# A nanobody against Turicibacter acyl-ACP thioesterase

We begin with a glutamate. It sits on a helix of our target, the acyl-ACP thioesterase of Turicibacter, and our starting nanobody meets it with hydrogen bonding, nonpolar packing and an opposite charge. Every structure and binding effect we discuss is a model prediction, not an experimental finding.

Target sequence: MYQTRGRIRFSEIGEDGRLTLHHLINYFQDCSTFQLEDIGLGTDYFMQQDLAFYILSWQIEINRLPRLGEEIKVGTLIYDCRGMFGYRNYVLFGANDEVLAYANVCGCFLSVKTGSFVKLTIDEIEKYPIEPKWEMTYLPRKIKAPKAEKYMDAIRVSQFQIDTNGHMNNSQYVAIASEYLPAQIQVKQVRVEYKKAAKLGDCLVPTIARQEDIYYVTLCDQELNPYAIVAFQVE

Starting nanobody: DVQLQASGGGSVQAGGSLRLSCVASQNIFGSYSSGWYRQVPGSQRERVALIYYDTTAYAGSVEGRFTISRDNAKNSIYLQMNNLKPEDSAVYYCRAKYGREYWGQGTQVTVSS

Co-folded model of the target and the binder:
Amino acid sequence: MYQTRGRIRFSEIGEDGRLTLHHLINYFQDCSTFQLEDIGLGTDYFMQQDLAFYILSWQIEINRLPRLGEEIKVGTLIYDCRGMFGYRNYVLFGANDEVLAYANVCGCFLSVKTGSFVKLTIDEIEKYPIEPKWEMTYLPRKIKAPKAEKYMDAIRVSQFQIDTNGHMNNSQYVAIASEYLPAQIQVKQVRVEYKKAAKLGDCLVPTIARQEDIYYVTLCDQELNPYAIVAFQVE
Amino acid sequence: DVQLQASGGGSVQAGGSLRLSCVASQNIFGSYSSGWYRQVPGSQRERVALIYYDTTAYAGSVEGRFTISRDNAKNSIYLQMNNLKPEDSAVYYCRAKYGREYWGQGTQVTVSS
């Protein structure tokens, strides 16, 4: 398992002094970015092959979020490349390899030139270090949210939320959605399904629903078509 | 701690057939890329056939003559080799890539004209 080391920074914590959910995603995404760069399958390789990889979903299981100054390790592995889909795990470790959080990601490959889905050849798949998947309960990538109970005021996508790809950073959807959770709530699981990318100046209309111990925050356009569905399982 | 054992090699006349088998000590063939390579002394080991789930790939020199298959219940992959030619003579190695590379010890195939 490829690993990077870090220490929780002041800029990465929330009001409770712990790593925020969206910075957890940033740590995970950086770890896999570094892995691919280190093995020659990074940005230059993807440009040469006319490829992009778009994350379709997250499933994040949280035992605890680390505090400011904690030393951590981030681990990642690729466990499947099948059809147009890629599958990856992430693990956040504390001291003595305590498992703090772990995740499953599903994404897809597209041609940058055509925008069409790309199925990798076996020769292309052979370049990736396929490893045994992390032992966890795997949920479907698609989220069935109940009917919205509440519609919130629109939010406009700002420049600081935009990635090098010209779209809202995947972690920002979770940052926005987290604003609609009750104060002091303990999140045990985050699931995200990405439907379409938001661009600078787009309006996001958050909708909220609750079913049992799960809060659903769906970030919609002004016609109530979702950009992303975020499900938070509490307790 | 994963071991691969290749078998089924032997001597055959040109135009004949052989079936190679590779058995793993653990269930690994269902989850990642597996296949057969061959090596003639003094040459680099070359890829013959790969299998990953339902996708297969073959070296151009064996396409249409060789067929790779997998039996997950027996922790095995196979190489059916038909219409063998003298240039197919080599040591055949099975390989599995599961975090790292695992290789069988090889089985000799000799095709006489």

Numbering is sequential along each chain, with no antibody scheme. Our glutamate is target Glu126, contacted by binder Ser33, Leu50, Arg95 and Lys97. Every edit is in the binder, and each variant is compared with the template, the best design so far.

## Ser33Ile and Gly99Val

Ser33Ile with Gly99Val is expected to reduce affinity. In the template, CDR1 Ser33 hydrogen-bonds to target Glu126, and CDR3 Gly99 bonds backbone to backbone with target Ile130. The variant has no reliable pose, but isoleucine lacks the hydroxyl, and valine may crowd the backbone pairing.

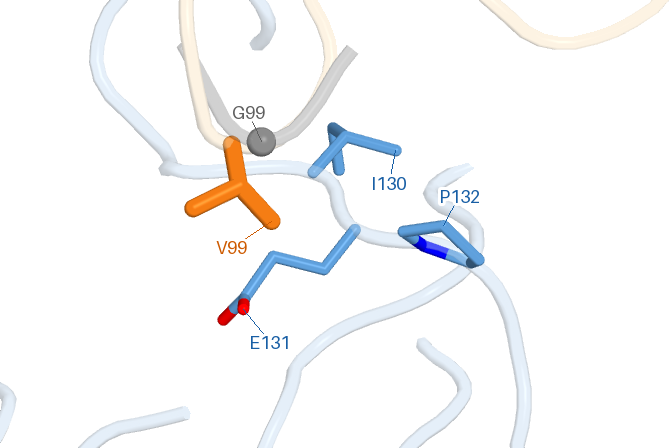
Gly99Val is laid onto the template's pose, with the old residue gray, the new one orange, and target Ile130, Glu131 and Pro132 blue. Throughout, dashed lines are the polar contacts of just the one model drawn; the description keeps to bonds found in a majority of the models.

## Tyr52Met and Ala57Phe

In CDR2, Tyr52Met with Ala57Phe is disfavored by the calculation. Binder Tyr52 hydrogen-bonds to target Asp80 and the Cys81 backbone while resting against Cys81, Ile122 and Ile125. Binder Ala57 only grazes target Ile122. The new contacts are uncertain, though methionine probably cannot replace those hydrogen bonds.

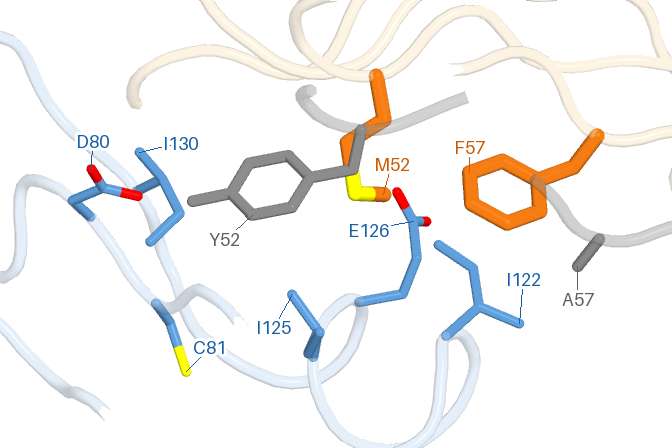
Tyr52Met and Ala57Phe appear with target Asp80, Cys81, Ile122 and Ile125.

## Ser31Tyr and Tyr98Phe

Pairing Ser31Tyr with Tyr98Phe is expected to reduce affinity. CDR1 Ser31 brushes target Ile130, and CDR3 Tyr98 lies against target Pro132. We add bulk at one position and remove a hydroxyl at the other, but without a dependable pose the cause stays open.

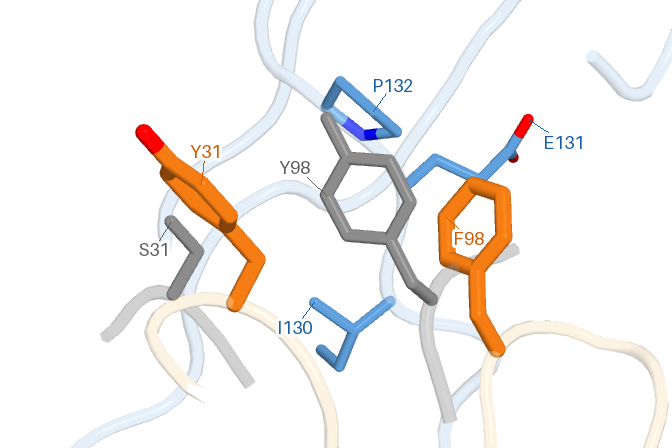
Ser31Tyr and Tyr98Phe are shown with target Ile130, Glu131 and Pro132.

## Tyr32Trp, Ile51Val, Tyr53Phe and Arg95Thr

Together, Tyr32Trp, Ile51Val, Tyr53Phe and Arg95Thr are disfavored by the calculation. CDR1 Tyr32 leans on target Ile130, and CDR2 Ile51 skims target Ile122. CDR2 Tyr53 hydrogen-bonds to target Asp80, and CDR3 Arg95 forms a salt bridge with target Glu126. The variant cannot be placed confidently. Losing the hydroxyl and the charge may matter, but no edit is isolated.

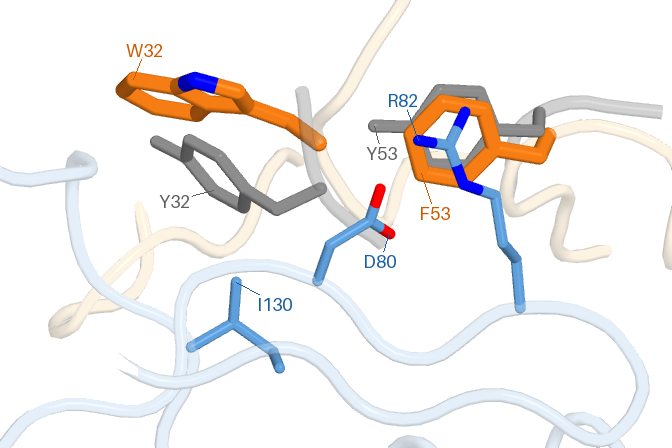
Tyr53Phe and Tyr32Trp appear with target Asp80, Arg82 and Ile130.

## Tyr52His and Tyr53Phe

With Tyr52His and Tyr53Phe, we expect reduced affinity. Both template tyrosines hydrogen-bond to target Asp80, on a strand. No trustworthy pose emerges, but histidine is shorter and phenylalanine has no donor, so this acid may be left without a partner.

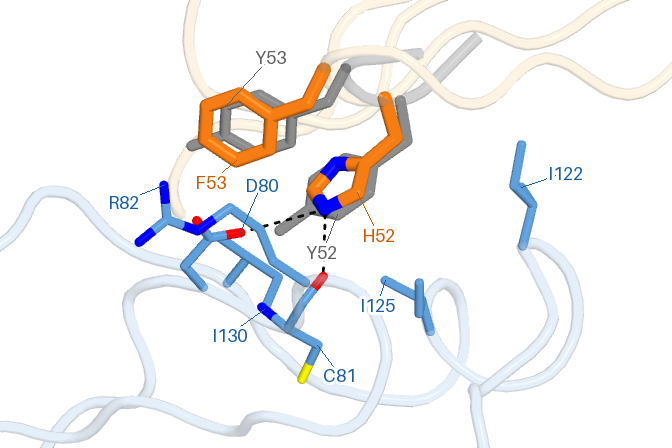
Tyr52His and Tyr53Phe are drawn with target Asp80, Cys81, Arg82 and Ile122.

## Ser33Asn and Leu50Tyr

Ser33Asn plus Leu50Tyr is disfavored by the calculation. Binder Ser33 hydrogen-bonds to target Glu126, while CDR2 Leu50 nestles against target Ile122 and Glu126. Larger side chains might fit poorly against this helix, although the variant's placement is unresolved.

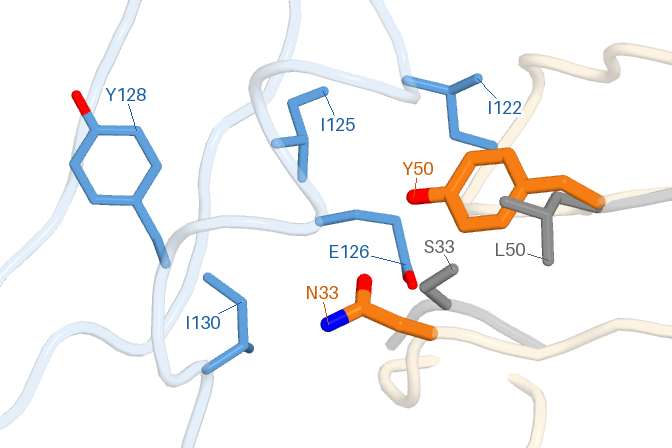
Ser33Asn and Leu50Tyr are laid onto the template's pose with target Ile122, Ile125 and Glu126.

## Lys97Tyr and Gly99Tyr

In CDR3, Lys97Tyr and Gly99Tyr are jointly expected to reduce affinity. The original residues hydrogen-bond to the target backbone, at Glu126 and Ile130 respectively. We have no firm picture of the new contacts, but bulky rings could obstruct that close approach. The starting design remains our template.

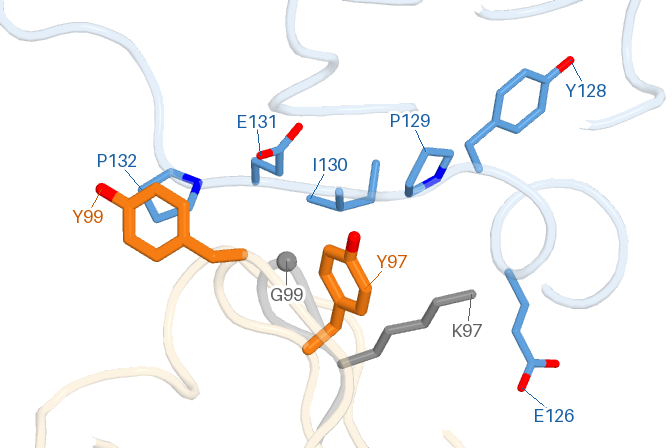
Lys97Tyr and Gly99Tyr appear with target Glu126, Ile130 and Pro132.

## Ile28Val, Ser31Phe, Tyr53Arg and Thr55Asp

The combination of Ile28Val, Ser31Phe, Tyr53Arg and Thr55Asp is expected to enhance affinity. Binder position 53 trades its hydrogen bond to target Asp80 for a salt bridge. Also in CDR2, Thr55 scarcely reaches target Lys119 and Ile122, whereas Asp55 forms a salt bridge with Lys119. In CDR1, Val28 and Phe31 make no lasting contact.

Charge pairing is a plausible explanation, though we cannot separate the edits. All four enter the template.

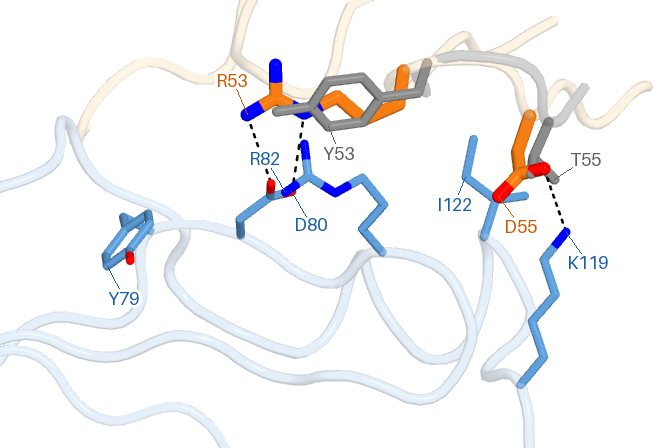
Tyr53Arg and Thr55Asp are shown with target Asp80, Arg82, Lys119 and Ile122.

## Tyr32Gly and Ser34Ala

Tyr32Gly with Ser34Ala, both in CDR1, is strongly favored by the calculation. Template Tyr32 rests on target Ile130 and Pro132. Glycine gives that up, and binder position 34 has no steady contact before or after. The contacts do not explain this large gain; perhaps the loop settles more easily. We keep both edits.

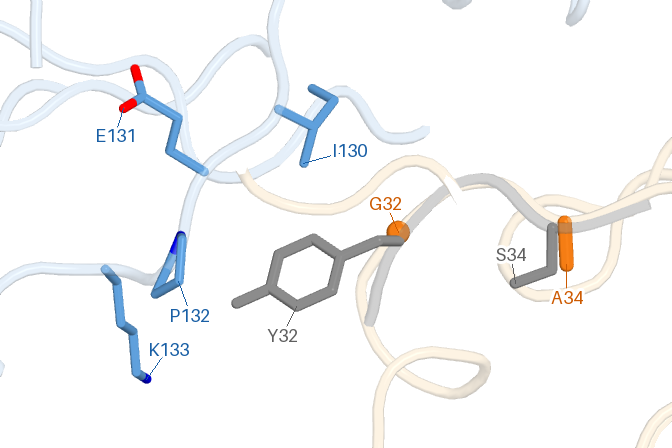
Tyr32Gly and Ser34Ala appear with target Ile130, Glu131, Pro132 and Lys133.

## Gly30Glu and Arg100Gly

Adding Gly30Glu in CDR1 and Arg100Gly in CDR3 is expected to enhance affinity. The binder becomes more negative, but neither position steadily touches the target in either design, so contacts offer no explanation. Both edits join the template.

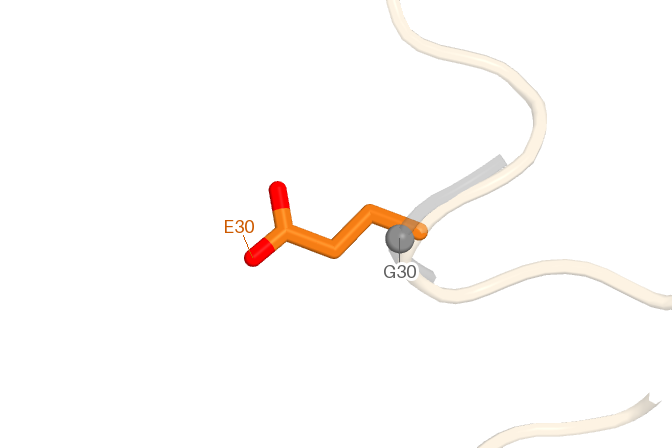
Gly30Glu is shown with no target residue close enough to draw.

## Leu50Asn and Tyr52Gly

Leu50Asn with Tyr52Gly is disfavored by the calculation. Binder Asn50 keeps leucine's contact with target Ile122 and adds a hydrogen bond to Glu126. Binder Ser33 and Arg53 gain packing against target Glu126 and Asp80, respectively. Gly52, however, loses the bonds to target Asp80 and Cys81, leaves Ile125 and merely brushes Ile122. Those losses probably outweigh the gains, and the template stands.

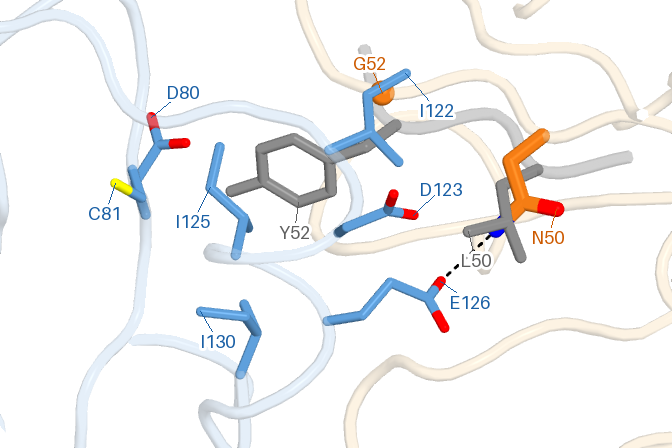
Leu50Asn and Tyr52Gly appear with target Asp80, Cys81, Ile122, Ile125 and Glu126.

## Asp55Ala and Tyr98Arg

For Asp55Ala with Tyr98Arg, we expect greatly reduced affinity. Binder Ala55 forfeits the salt bridge to target Lys119 and only grazes Ile122. Where Tyr98 spans target Ile130, Glu131 and Pro132, arginine retains just Pro132. Either the lost charge pair or the lost flat ring could be responsible. We keep neither edit.

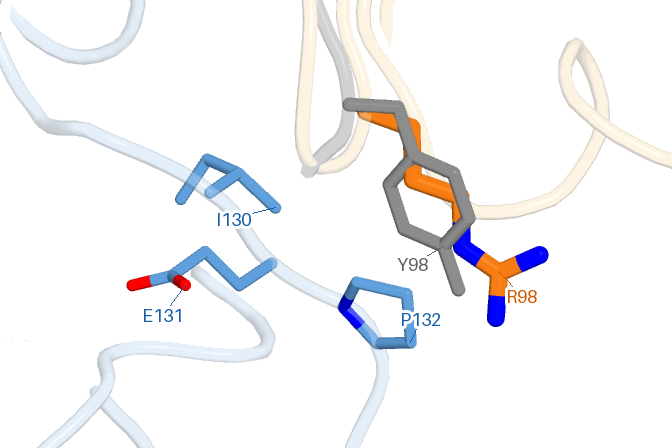
Tyr98Arg is drawn with target Ile130, Glu131 and Pro132.

## Ala57Asn and Arg95Pro

Ala57Asn and Arg95Pro are disfavored by the calculation as a pair. Binder Asn57 meets target Ile122 more fully than alanine does. But Pro95 cannot form arginine's salt bridge to target Glu126, and binder Ser33 loses its hydrogen bond there too. Leaving that glutamate less well paired likely costs more than the packing returns. The template is unchanged.

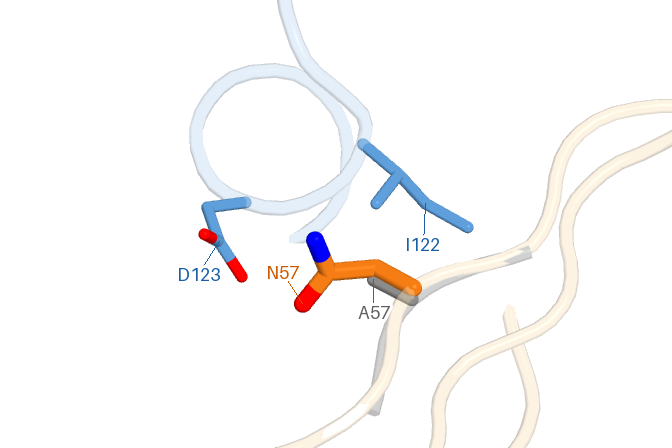
Ala57Asn appears with target Ile122 and Asp123.

## Tyr52Asn and Arg53Lys

Tyr52Asn with Arg53Lys is expected to reduce affinity sharply. Binder Asn52 retains target Ile122 but loses Ile125 and the bonds to Asp80 and Cys81. Like arginine, Lys53 pairs with target Asp80 close to the positive Arg82, but it no longer packs against Arg82.

Binder Ser33 also loses its hydrogen bond to target Glu126, and binder Asp55 its salt bridge to target Lys119, suggesting a wider disturbance. Neither edit is retained.

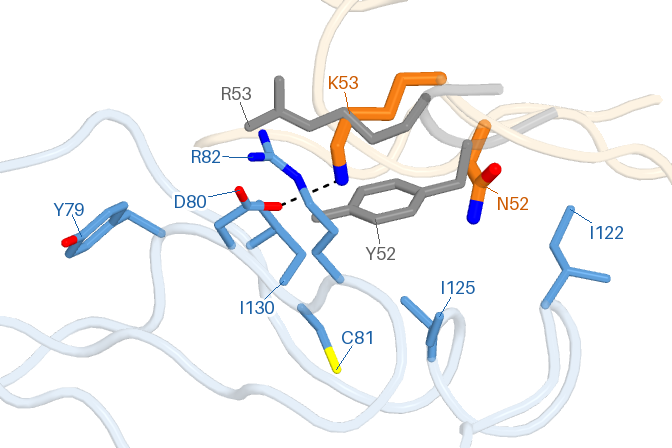
Tyr52Asn and Arg53Lys are shown with target Asp80, Cys81, Arg82, Ile122 and Ile125.

## What the predictions favor

Our best design carries Ile28Val, Gly30Glu, Ser31Phe, Tyr32Gly, Ser34Ala, Tyr53Arg, Thr55Asp and Arg100Gly. The calculation strongly favors it over the start and predicts its interface with confidence.

Final sequence: DVQLQASGGGSVQAGGSLRLSCVASQNVFEFGSAGWYRQVPGSQRERVALIYRDDTAYAGSVEGRFTISRDNAKNSIYLQMNNLKPEDSAVYYCRAKYGGEYWGQGTQVTVSS

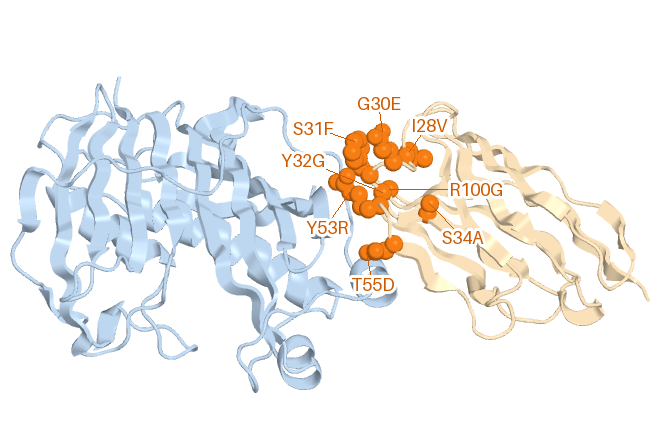
The final complex shows the target in pale blue and the binder in pale orange, with changed side chains as orange spheres.

So what does this target want? The predictions favor complementary charges: binder Arg53 for target Asp80, Asp55 for target Lys119, framework Arg47 for target Asp123, and Arg95 for target Glu126, supported by the small hydroxyl-bearing side chain of binder Ser33.

They favor tyrosine at binder position 52, hydrogen-bonding to the target strand while packing on the helix alongside binder Leu50. In CDR3, they favor Tyr98 along the target loop, with Lys97 and a compact Gly99 bonding to the target backbone. In CDR1, the small Gly32 and Ala34 are preferred as a pair, for reasons the contacts leave open.

Because the edits come in groups, each single-position preference is an inference. Still, the predictions argue against shrinking binder Tyr52, adding bulk at binder positions 33 and 99, or taking away the charged partners of target Lys119 and Glu126.